Interviewer: The target is a TIGR02391 family protein from Actinomycetes, possibly just one domain of it: MVQGVGKIDPIANWASITDPKPVVEPDNVLGACDQILGRLEAMVAKAEAEAISLVGVEGMHPVVWGAAGRLWRDGHFRHAVAAAAESLVAALKARTGRNDVAETALWQEVFSERAPAPGKPRLRWPGPSNDREVKTMNDGLRQFAPGVQMTIRNSAAHGTAELEEQAALERLAALSLLASWVDDCELAMAPPADGVSP

The starting design is an antibody Fv, numbered sequentially along each chain: VH: EVQLQQSGPELVQPGASVKISCKTSGYFSNDPNVHWVKQSHGKSLEWIGGIKGFFGTTSYKQSFKDKATLTVDKSSSTAYMELNSLTSEDSAVYYCATFRGLYWGQGTLVTVSA VL: DILLTQSPAILSVSPGERVSFSCRASQSVGSNLHWFQQRINGSPRLLIEYASNLVSGIPSRFSGSGSGTDFTLTINSVESEDIADYYCQQRRSNPITFGSGTKLEIK

In silico complex, binder last:
Amino acid sequence: MVQGVGKIDPIANWASITDPKPVVEPDNVLGACDQILGRLEAMVAKAEAEAISLVGVEGMHPVVWGAAGRLWRDGHFRHAVAAAAESLVAALKARTGRNDVAETALWQEVFSERAPAPGKPRLRWPGPSNDREVKTMNDGLRQFAPGVQMTIRNSAAHGTAELEEQAALERLAALSLLASWVDDCELAMAPPADGVSP
Amino acid sequence: EVQLQQSGPELVQPGASVKISCKTSGYFSNDPNVHWVKQSHGKSLEWIGGIKGFFGTTSYKQSFKDKATLTVDKSSSTAYMELNSLTSEDSAVYYCATFRGLYWGQGTLVTVSA
Amino acid sequence: DILLTQSPAILSVSPGERVSFSCRASQSVGSNLHWFQQRINGSPRLLIEYASNLVSGIPSRFSGSGSGTDFTLTINSVESEDIADYYCQQRRSNPITFGSGTKLEIK
């Protein structure tokens, strides 16, 4: 529901903010106040609104916000964090095809320095492993990903205390960053051991 | 080994749309990360955008944000780029490539004729 | 946007000569600078990634050096099959950008 000038409901406007081809363009709008914020403000104001929407909690990685969003809007912050963390590890399981090990161990295995083996894929930052920047990201993710699982996911799932909104935001941000970096990684797989042809 | 096979050349009228396909094979993952590049006749390469196949997240060069739409069909390991509202300035060869540039499609010539 | 300036626009050399291609970035890209070859009617072919890493299957006569803003691709003994356009690319920040290219010709 459009309310007066100046406020955008991020959920109601998500499609228009993320739509690559907006068709509505109030010229300077506003003047006529119903416009929209004036469409116009045009490339600048629209870009600013999109940036604001994308930087807030609803702009987090889809794996995180897709799981957390409803719980967050209902004020269930600890459960929102737990749901987001659970969604992220489920995505890792789906991407790797691995359901045979505990979740912290899976994070440790995918970022391990060991080469991929049949049924044991790895996640790697894109680029040659001897490049200093690539090595730094691989080494960092090897520590960060299990750490996030151990500290954020396990405590949110097993704790009983409510979590204040600011603390929950910090945890969602960490989960979102991990999700984004995992999304940037390449999946390194060994060929199938049995050499299945066609 | 790894191959990126693009759809064939397109001759289209101004204002039309075209959808170019890029089928990956031999890639070890069913979630290809694909980038699209434009090369106008006699000119350099220009990055259009990329799509990460597992979650479908896209990034675009600003000048292509309203021109191109990138999608992926995971079940067929095929990436797509749709170009809309074509003008003569869109006439070019379009390539798909893997993120690091180790593998490239053969290119798709799009010609927009008056 | 990071501008990549390649020079010269054309290199004309005899077979067996050593040749160097220059790429200068408008701001630091660290080592995230890559070199491509494109023969006439061909797709780009990655030669060097991350400034100096020779890609598997590329002849050892190709090498790359540099970091930050100044980068060089070198062919230490040019062969006739090396006739092509050569492009640098950065992936440090979006948008990904390419240089304008240097054409290699054989005299």
């Amino acid at each position: 529901m459009v309310q007066g000038v100046g406020k955008i409901d991020p959920i109601a406007n998500w499609a228009s903010i993320t739509d690559p081809k907006p068709v509505v363009e109030p010229d300077n709008v506003l003047g006529a106040c119903d416009q929209i914020l004036g469409r116009l403000e045009a490339m600048v104001a629209k870009a600013e609104a999109e940036a604001i929407s994308l930087v807030g909690v609803e702009g987090m990685h889809p794996v995180v916000w897709g799981a957390a969003g409803r719980l967050w809007r209902d004020g269930h912050f600890r459960h929102a964090v737990a749901a987001a963390a659970e969604s992220l590890v489920a995505a890792l399981k789906a991407r790797t095809g691995r359901n045979d090990v505990a979740e912290t161990a899976l994070w440790q295995e995918v970022f391990s320095e060991r080469a991929p083996a049949p049924g044991k894929p790895r996640l790697r930052w894109p680029g040659p492993s001897n490049d200093r920047e690539v090595k730094t990201m691989n080494d960092g993710l090897r520590q960060f990903a299990p750490g996030v699982q151990m500290t954020i996911r396990n405590s949110a799932a097993h704790g009983t205390a409510e979590l204040e909104e600011q603390a929950a935001l910090e945890r969602l941000a960490a989960l979102s960053l991990l999700a984004s970096w995992v999304d940037d990684c390449e999946l390194a797989m060994a060929p199938p051991a049995d050499g299945v042809s066609p | 080994e790894v191959q990126l096979q693009q759809s064939g050349p397109e001759l289209v009228q101004p204002g039309a749309s075209v959808k170019i396909s890029c089928k990956t094979s031999g890639y070890f993952s069913n979630d290809p990360n694909v980038h699209w590049v434009k090369q106008s006749h006699g000119k350099s390469l220009e990055w259009i955008g990329g799509i990460k196949g597992f979650f479908g997240t896209t990034s675009y060069k600003q000048s292509f944000k309203d021109k191109a739409t990138l999608t992926v069909d995971k079940s067929s390991s095929t990436a797509y780029m749709e170009l809309n509202s074509l003008t003569s300035e869109d006439s070019a060869v379009y390539y798909c490539a893997t993120f690091r540039g180790l593998y490239w499609g053969q290119g798709t010539l799009v010609t927009v004729s008056a | 946007d990071i501008l990549l300036t390649q020079s010269p626009a054309i290199l004309s050399v005899s077979p067996g000569e050593r040749v160097s291609f220059s790429c200068r970035a408008s701001q630091s890209v660290g080592s995230n600078l890559h070199w491509f070859q494109q023969r006439i009617n061909g797709s780009p072919r990655l030669l060097i990634e991350y400034a100096s890493n020779l890609v598997s299957g590329i002849p050892s006569r190709f090498s790359g050096s540099g970091s930050g803003t100044d980068f060089t691709l070198t062919i230490n003994s040019v062969e006739s099959e090396d006739i092509a356009d050569y492009y640098c690319q950065q992936r440090r920040s979006n948008p990904i950008t390419f240089g304008s290219g240097t054409k290699l010709e054989i005299k």

How does it sit?

Designer: All structures and binding effects here are computed, not measured. VH Phe54 and Phe55 rest on a helical patch around target Ala91 and Ala94. VH Asp31, Lys52 and Arg100 form salt bridges with target Arg95, Asp184 and Glu186, respectively. VL Tyr50 lies along the target loop beginning around Pro126.

Interviewer: What does VL Asn53His do? That CDR-L2 asparagine touches target Pro128 and hydrogen-bonds to Asn130.

Designer: The modelled interface improves, and this candidate becomes the parent, the design that further substitutions build on. The pose shifts, and histidine keeps both contacts while packing against target Asn130 and Asp131. Its ring probably covers more of the loop without sacrificing hydrogen bonding.

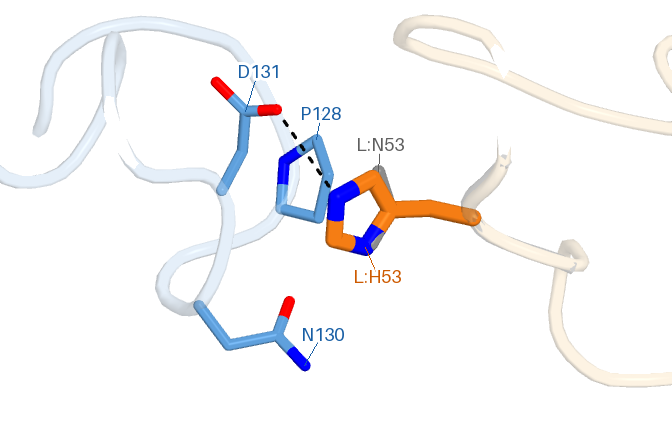
VL Asn53His beside target Pro128, Asn130 and Asp131, with the old side chain gray, the new orange and the target blue. Only one of the repeated predictions is pictured each time, with dashes for its possible hydrogen bonds; a bond that most other predictions lack is treated as absent in the text.

Interviewer: And VH Ser59Glu, in CDR-H2, where serine has no stable target contact?

Designer: The prediction is essentially unchanged, so the parent stays. Glutamate finds no partner either, although the pose moves and VH Phe54 rearranges its contacts.

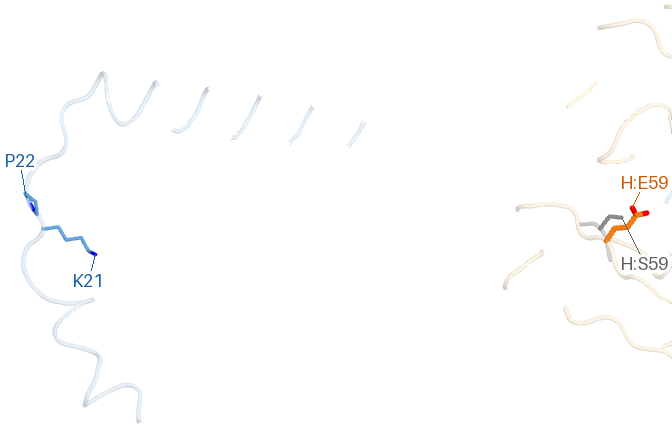
VH Ser59Glu with target Lys21 and Pro22.

Interviewer: Take VL Ser31Arg + His53Asn + Arg91Lys. Ser31 grazes target Asp131 and Glu133, His53 holds the loop, and Arg91 has no steady partner.

Designer: By the model, it is less likely to bind and is dropped. VL Arg31 pairs with target Asp131, but VL Asn53 covers less of the loop, and VH Arg100 loses its salt bridge as the pose shifts. Those losses may outweigh the gain.

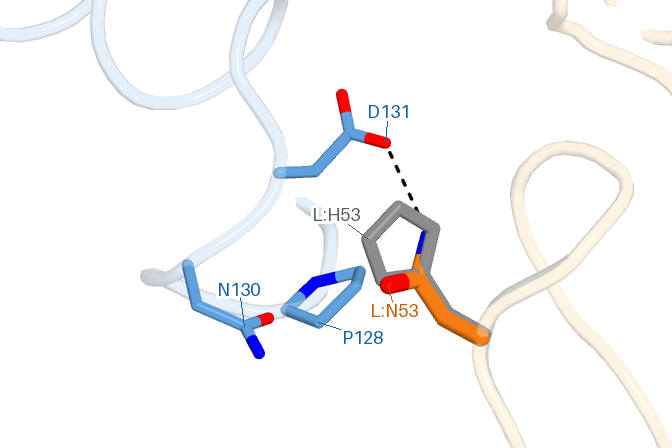
VL His53Asn with target Pro128, Asn130 and Asp131.

Interviewer: What about VH Lys52Asn + Thr57Ser + VL Gly30Tyr? Lys52 pairs with target Asp184, Thr57 touches Pro62 and hydrogen-bonds to Asp183, and Gly30 skims Glu133.

Designer: The modelled interface deteriorates sharply, so we keep the parent. No reliable pose emerges. Removing a positive charge beside the target's aspartates is a plausible cause, but the substitutions cannot be separated.

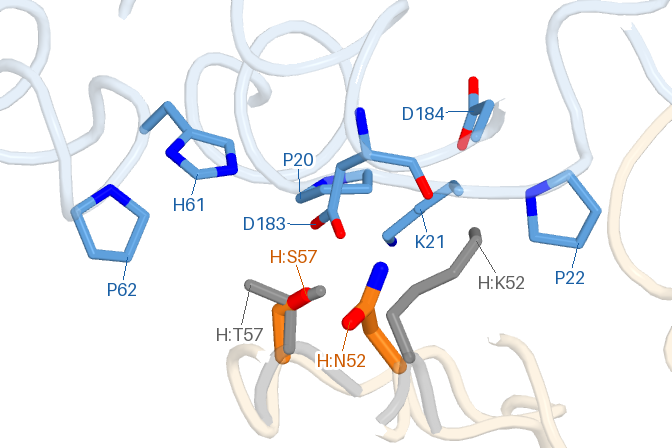
VH Thr57Ser + Lys52Asn near target Pro62, Asp183 and Asp184.

Interviewer: VL Asn94 in CDR-L3 makes no lasting contact. How does Asn94Val fare?

Designer: The predicted outcome is about level, and it is not adopted. Valine also stays clear of the target, which probably explains the indifference.

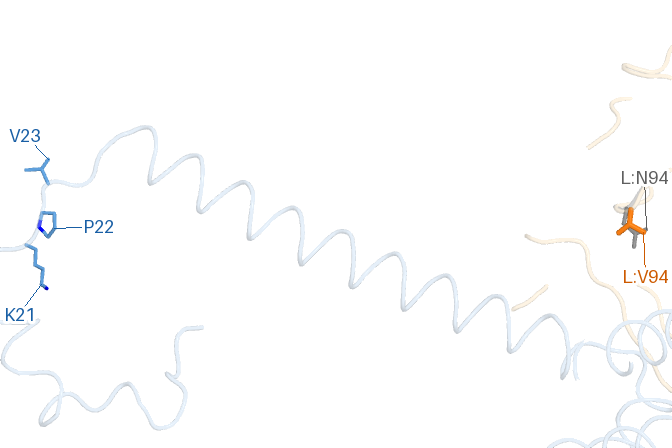
VL Asn94Val with target Lys21, Pro22 and Val23.

Interviewer: Consider VH Phe28Tyr + VL Ser31Val + Ser93His. In the parent, only Ser31 touches the target, lightly, at Asp131 and Glu133.

Designer: This candidate is much less likely to bind, by the model, and is set aside. VH Tyr28 reaches target Ala188, but neither new VL residue engages. In the shifted pose, VL His53 loses target Asn130 and VL Tyr50 loses Val134, suggesting a looser hold on that region.

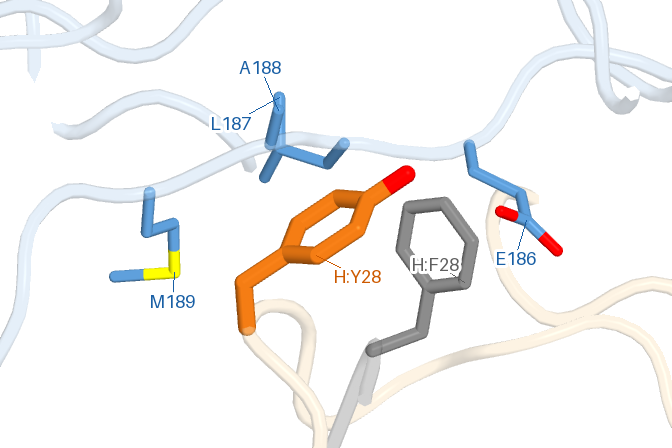
VH Phe28Tyr near target Leu187, Ala188 and Met189.

Interviewer: And VL Ser31Arg alone, replacing that light CDR-L1 contact with target Asp131 and Glu133?

Designer: Binding becomes more likely in the model, giving a new parent. Arginine packs along target Asp131 to Glu133, forms a salt bridge with Asp131 and hydrogen-bonds through its backbone to Glu133. Its reach and charge seem to outweigh repulsion from target Arg132. The earlier combination containing it probably suffered from its other substitutions.

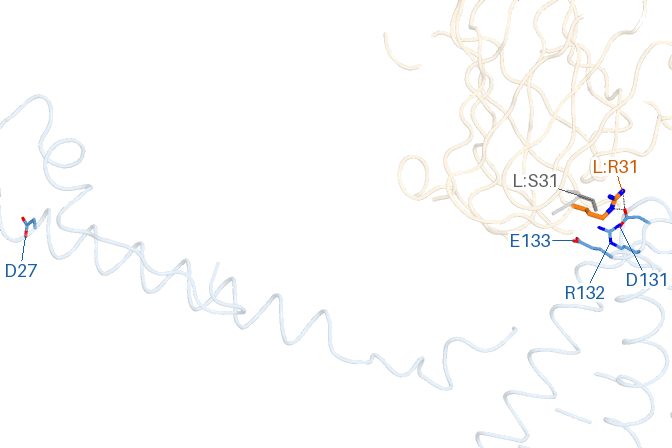
VL Ser31Arg with target Asp131, Arg132 and Glu133.

Interviewer: In CDR-H3, VH Arg100 lies against target Pro126 and Gly127 and pairs with Glu186. What happens with Arg100Gln?

Designer: The modelled interface deteriorates badly, and arginine stays. Glutamine still touches target Pro126 and hydrogen-bonds to Glu186, but a neutral amide apparently cannot replace the charge pair. VL Arg31 also loses some packing.

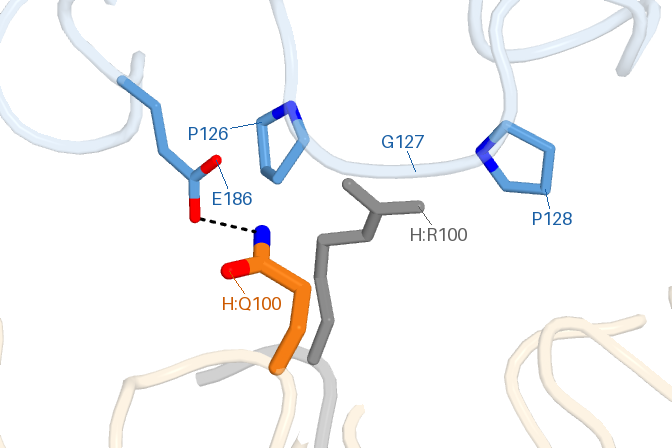
VH Arg100Gln with target Pro126, Gly127 and Glu186.

Interviewer: What of VH Tyr27Asn + Phe54Leu + Phe55Thr? Tyr27 has no steady contact, Phe54 covers target Ala94 and Arg95, and Phe55 meets His61, Val63, Ala91 and Asp183.

Designer: Predicted binding becomes far less likely, so it is discarded. The model finds no convincing placement. Smaller side chains may leave the helical patch poorly covered, though losing VH Tyr27 could also disturb CDR-H1.

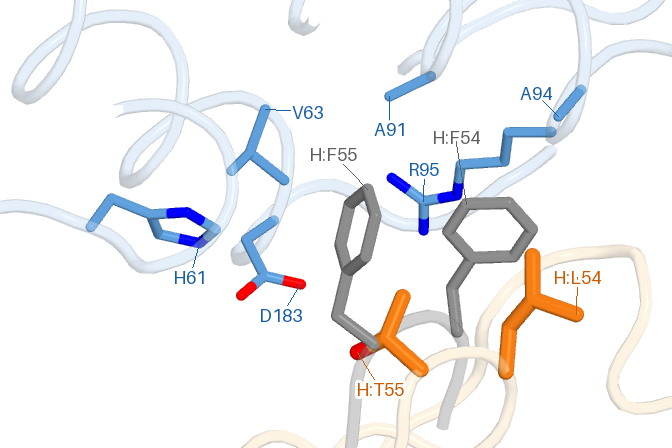
VH Phe55Thr + Phe54Leu near target Val63, Ala91, Ala94 and Arg95.

Interviewer: How about VH Arg100Asp, at the residue contacting target Pro126, Gly127 and Glu186?

Designer: Its modelled chance of binding falls steeply, and the parent stands. There is no dependable pose. Aspartate would bring negative charge toward target Glu186; together with the glutamine result, this suggests the site needs a long, positive side chain.

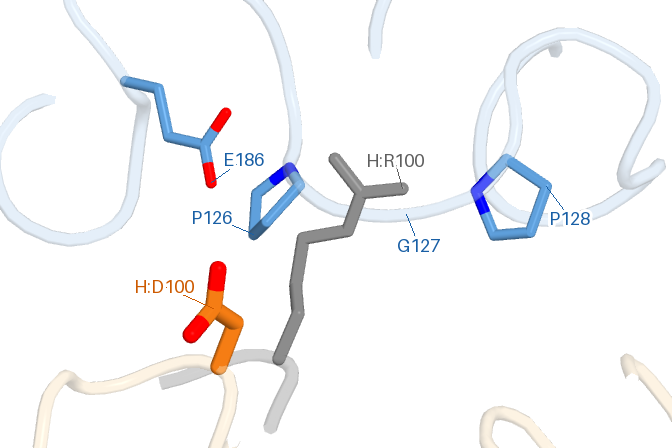
VH Arg100Asp with target Pro126, Gly127 and Glu186.

Interviewer: VH Phe28 in CDR-H1 now rests on target Met189, Pro191 and Pro192. What does Phe28Arg do?

Designer: It makes little difference to the prediction, and phenylalanine stays. Arginine merely brushes target Met189 and Pro191, so this packing near the target's tail seems dispensable.

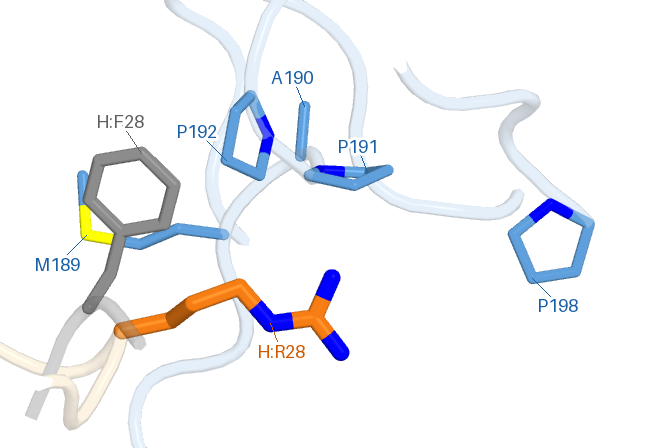
VH Phe28Arg with target Met189, Pro191 and Pro192.

Interviewer: Take VH Asp31His + VL Arg31Pro + Arg92Leu. Asp31 pairs with target Arg95, Arg31 with Asp131, and Arg92 grazes Glu133.

Designer: The model makes this much less likely to bind, and it goes no further. The pose shifts, and none of the replacements holds a contact. The lost salt bridges may contribute, and proline also lacks the backbone NH that arginine can donate.

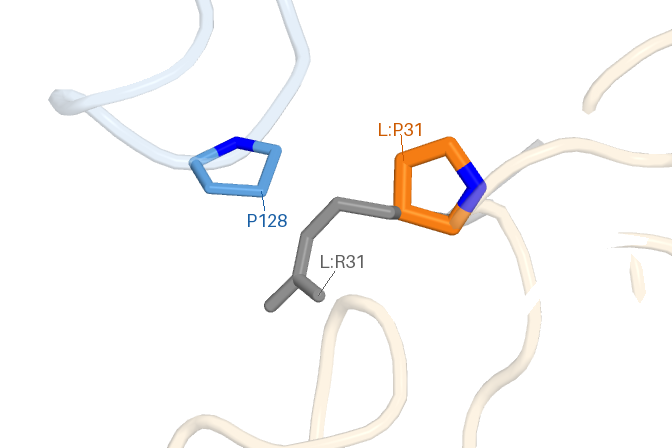
VL Arg31Pro with target Pro128.

Interviewer: And VL Glu49Thr + Arg91Met + Arg92Gln? Framework Glu49 sits against target Pro128, while the CDR-L3 arginines skim Pro126 and Glu133, respectively.

Designer: There is a large deterioration in the modelled interface, so the parent remains. VL Thr49 still touches target Pro128, but the antibody docks differently. The old contacts are too modest to explain why.

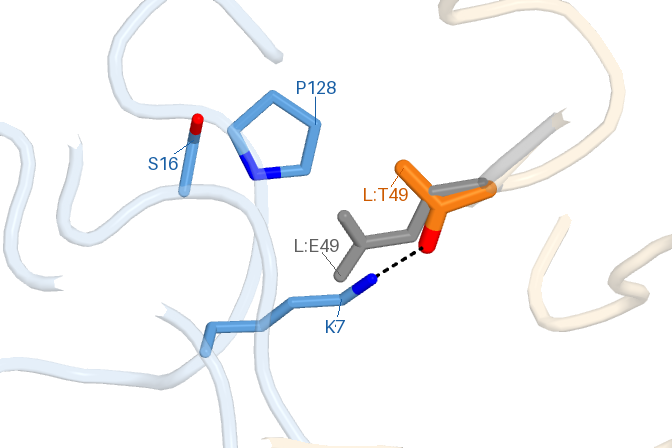
VL Glu49Thr with target Lys7, Ser16 and Pro128.

Interviewer: What about VL Tyr50Gly? This CDR-L2 tyrosine hydrogen-bonds to the backbone of target Pro126 and packs against Gly127, Pro128, Asp131 and Val134.

Designer: Binding is far less likely, by the model, and tyrosine is retained. Glycine offers only a backbone hydrogen bond to target Asn130. The pose shifts and VL Arg31 loses its salt bridge, so the ring probably anchors its neighbours too.

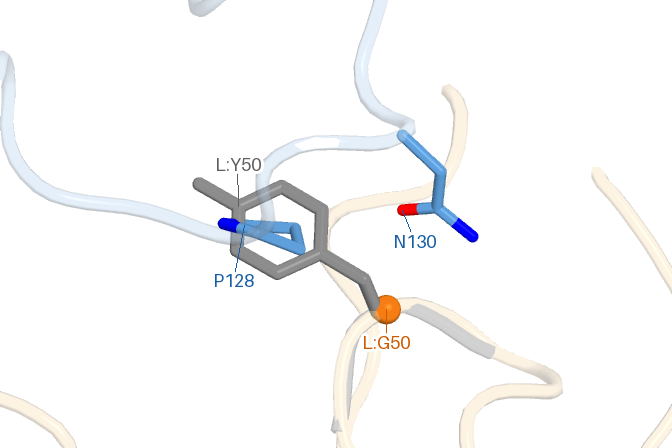
VL Tyr50Gly with target Pro128 and Asn130.

Interviewer: VL Gly30 in CDR-L1 just reaches target Glu133. How does Gly30His compare?

Designer: The modelled interface deteriorates, so glycine stays. Histidine makes no stable contact, and neighbouring VL Arg31 loses packing on target Asp131 and Arg132. Glycine may permit a backbone shape that positions the arginine.

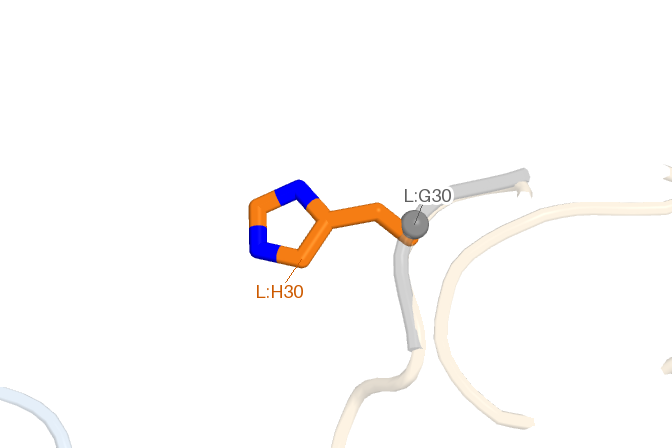
Close-up of VL Gly30His.

Interviewer: Consider VH Ser29Pro + Val34Met + Gly101Ser, in CDR-H1 and CDR-H3. None of the old residues steadily touches the target.

Designer: This candidate is more likely to bind, by the model, and becomes the parent. VH Pro29 only grazes target Leu187, and the other replacements make no steady contact. However, VH Asn33 gains a hydrogen bond to the backbone of target Asp183, and VH Arg100 packs against Glu186, while VH Asp31 loses its salt bridge. The CDRs may be subtly reshaped, though no substitution can be credited alone.

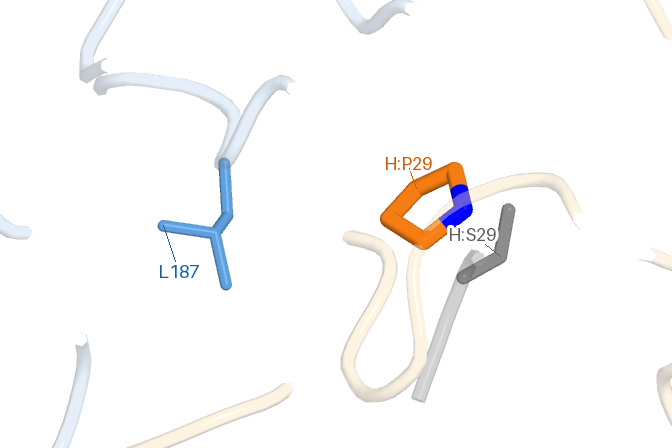
VH Ser29Pro with target Leu187.

Interviewer: Which design comes out best overall?

Designer: That one, carrying VH Ser29Pro + Val34Met + Gly101Ser and VL Ser31Arg + Asn53His. Its interface is confidently predicted, and by the model it is far more likely to bind than the start.

Its sequence is: VH: EVQLQQSGPELVQPGASVKISCKTSGYFPNDPNMHWVKQSHGKSLEWIGGIKGFFGTTSYKQSFKDKATLTVDKSSSTAYMELNSLTSEDSAVYYCATFRSLYWGQGTLVTVSA VL: DILLTQSPAILSVSPGERVSFSCRASQSVGRNLHWFQQRINGSPRLLIEYASHLVSGIPSRFSGSGSGTDFTLTINSVESEDIADYYCQQRRSNPITFGSGTKLEIK

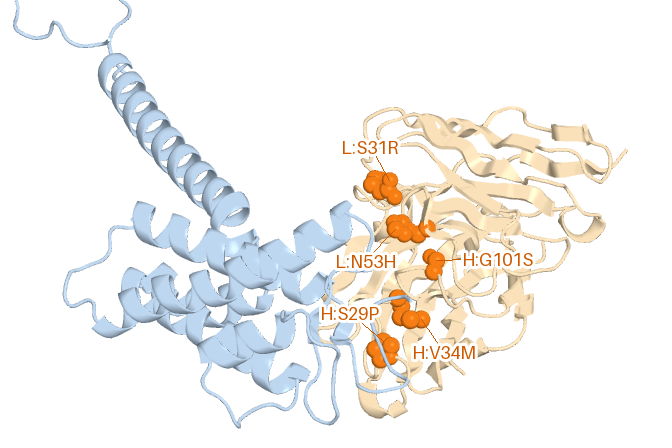
The whole final complex, with the target pale blue, the binder pale orange and side chains differing from the start as orange spheres.

Interviewer: So what does this target want from a binder?

Designer: The predictions favor aromatic cover on the target's Pro126 to Asp131 loop, from VL Tyr50 and His53, whose polar groups also hydrogen-bond. They favor long, positive side chains facing its acidic residues: VL Arg31 at Asp131 and VH Arg100 at Glu186.

The favored design also keeps VH Lys52 at target Asp184, polar VH Asn33 and Thr57 at Asp183, and VH Phe54 and Phe55 on the helical patch, though none is tested alone. VH positions 28 and 59 and VL position 94 appear more tolerant.

Avoid neutralizing or reversing the charge at VH 100, removing the ring at VL 50, or adding bulk at VL 30.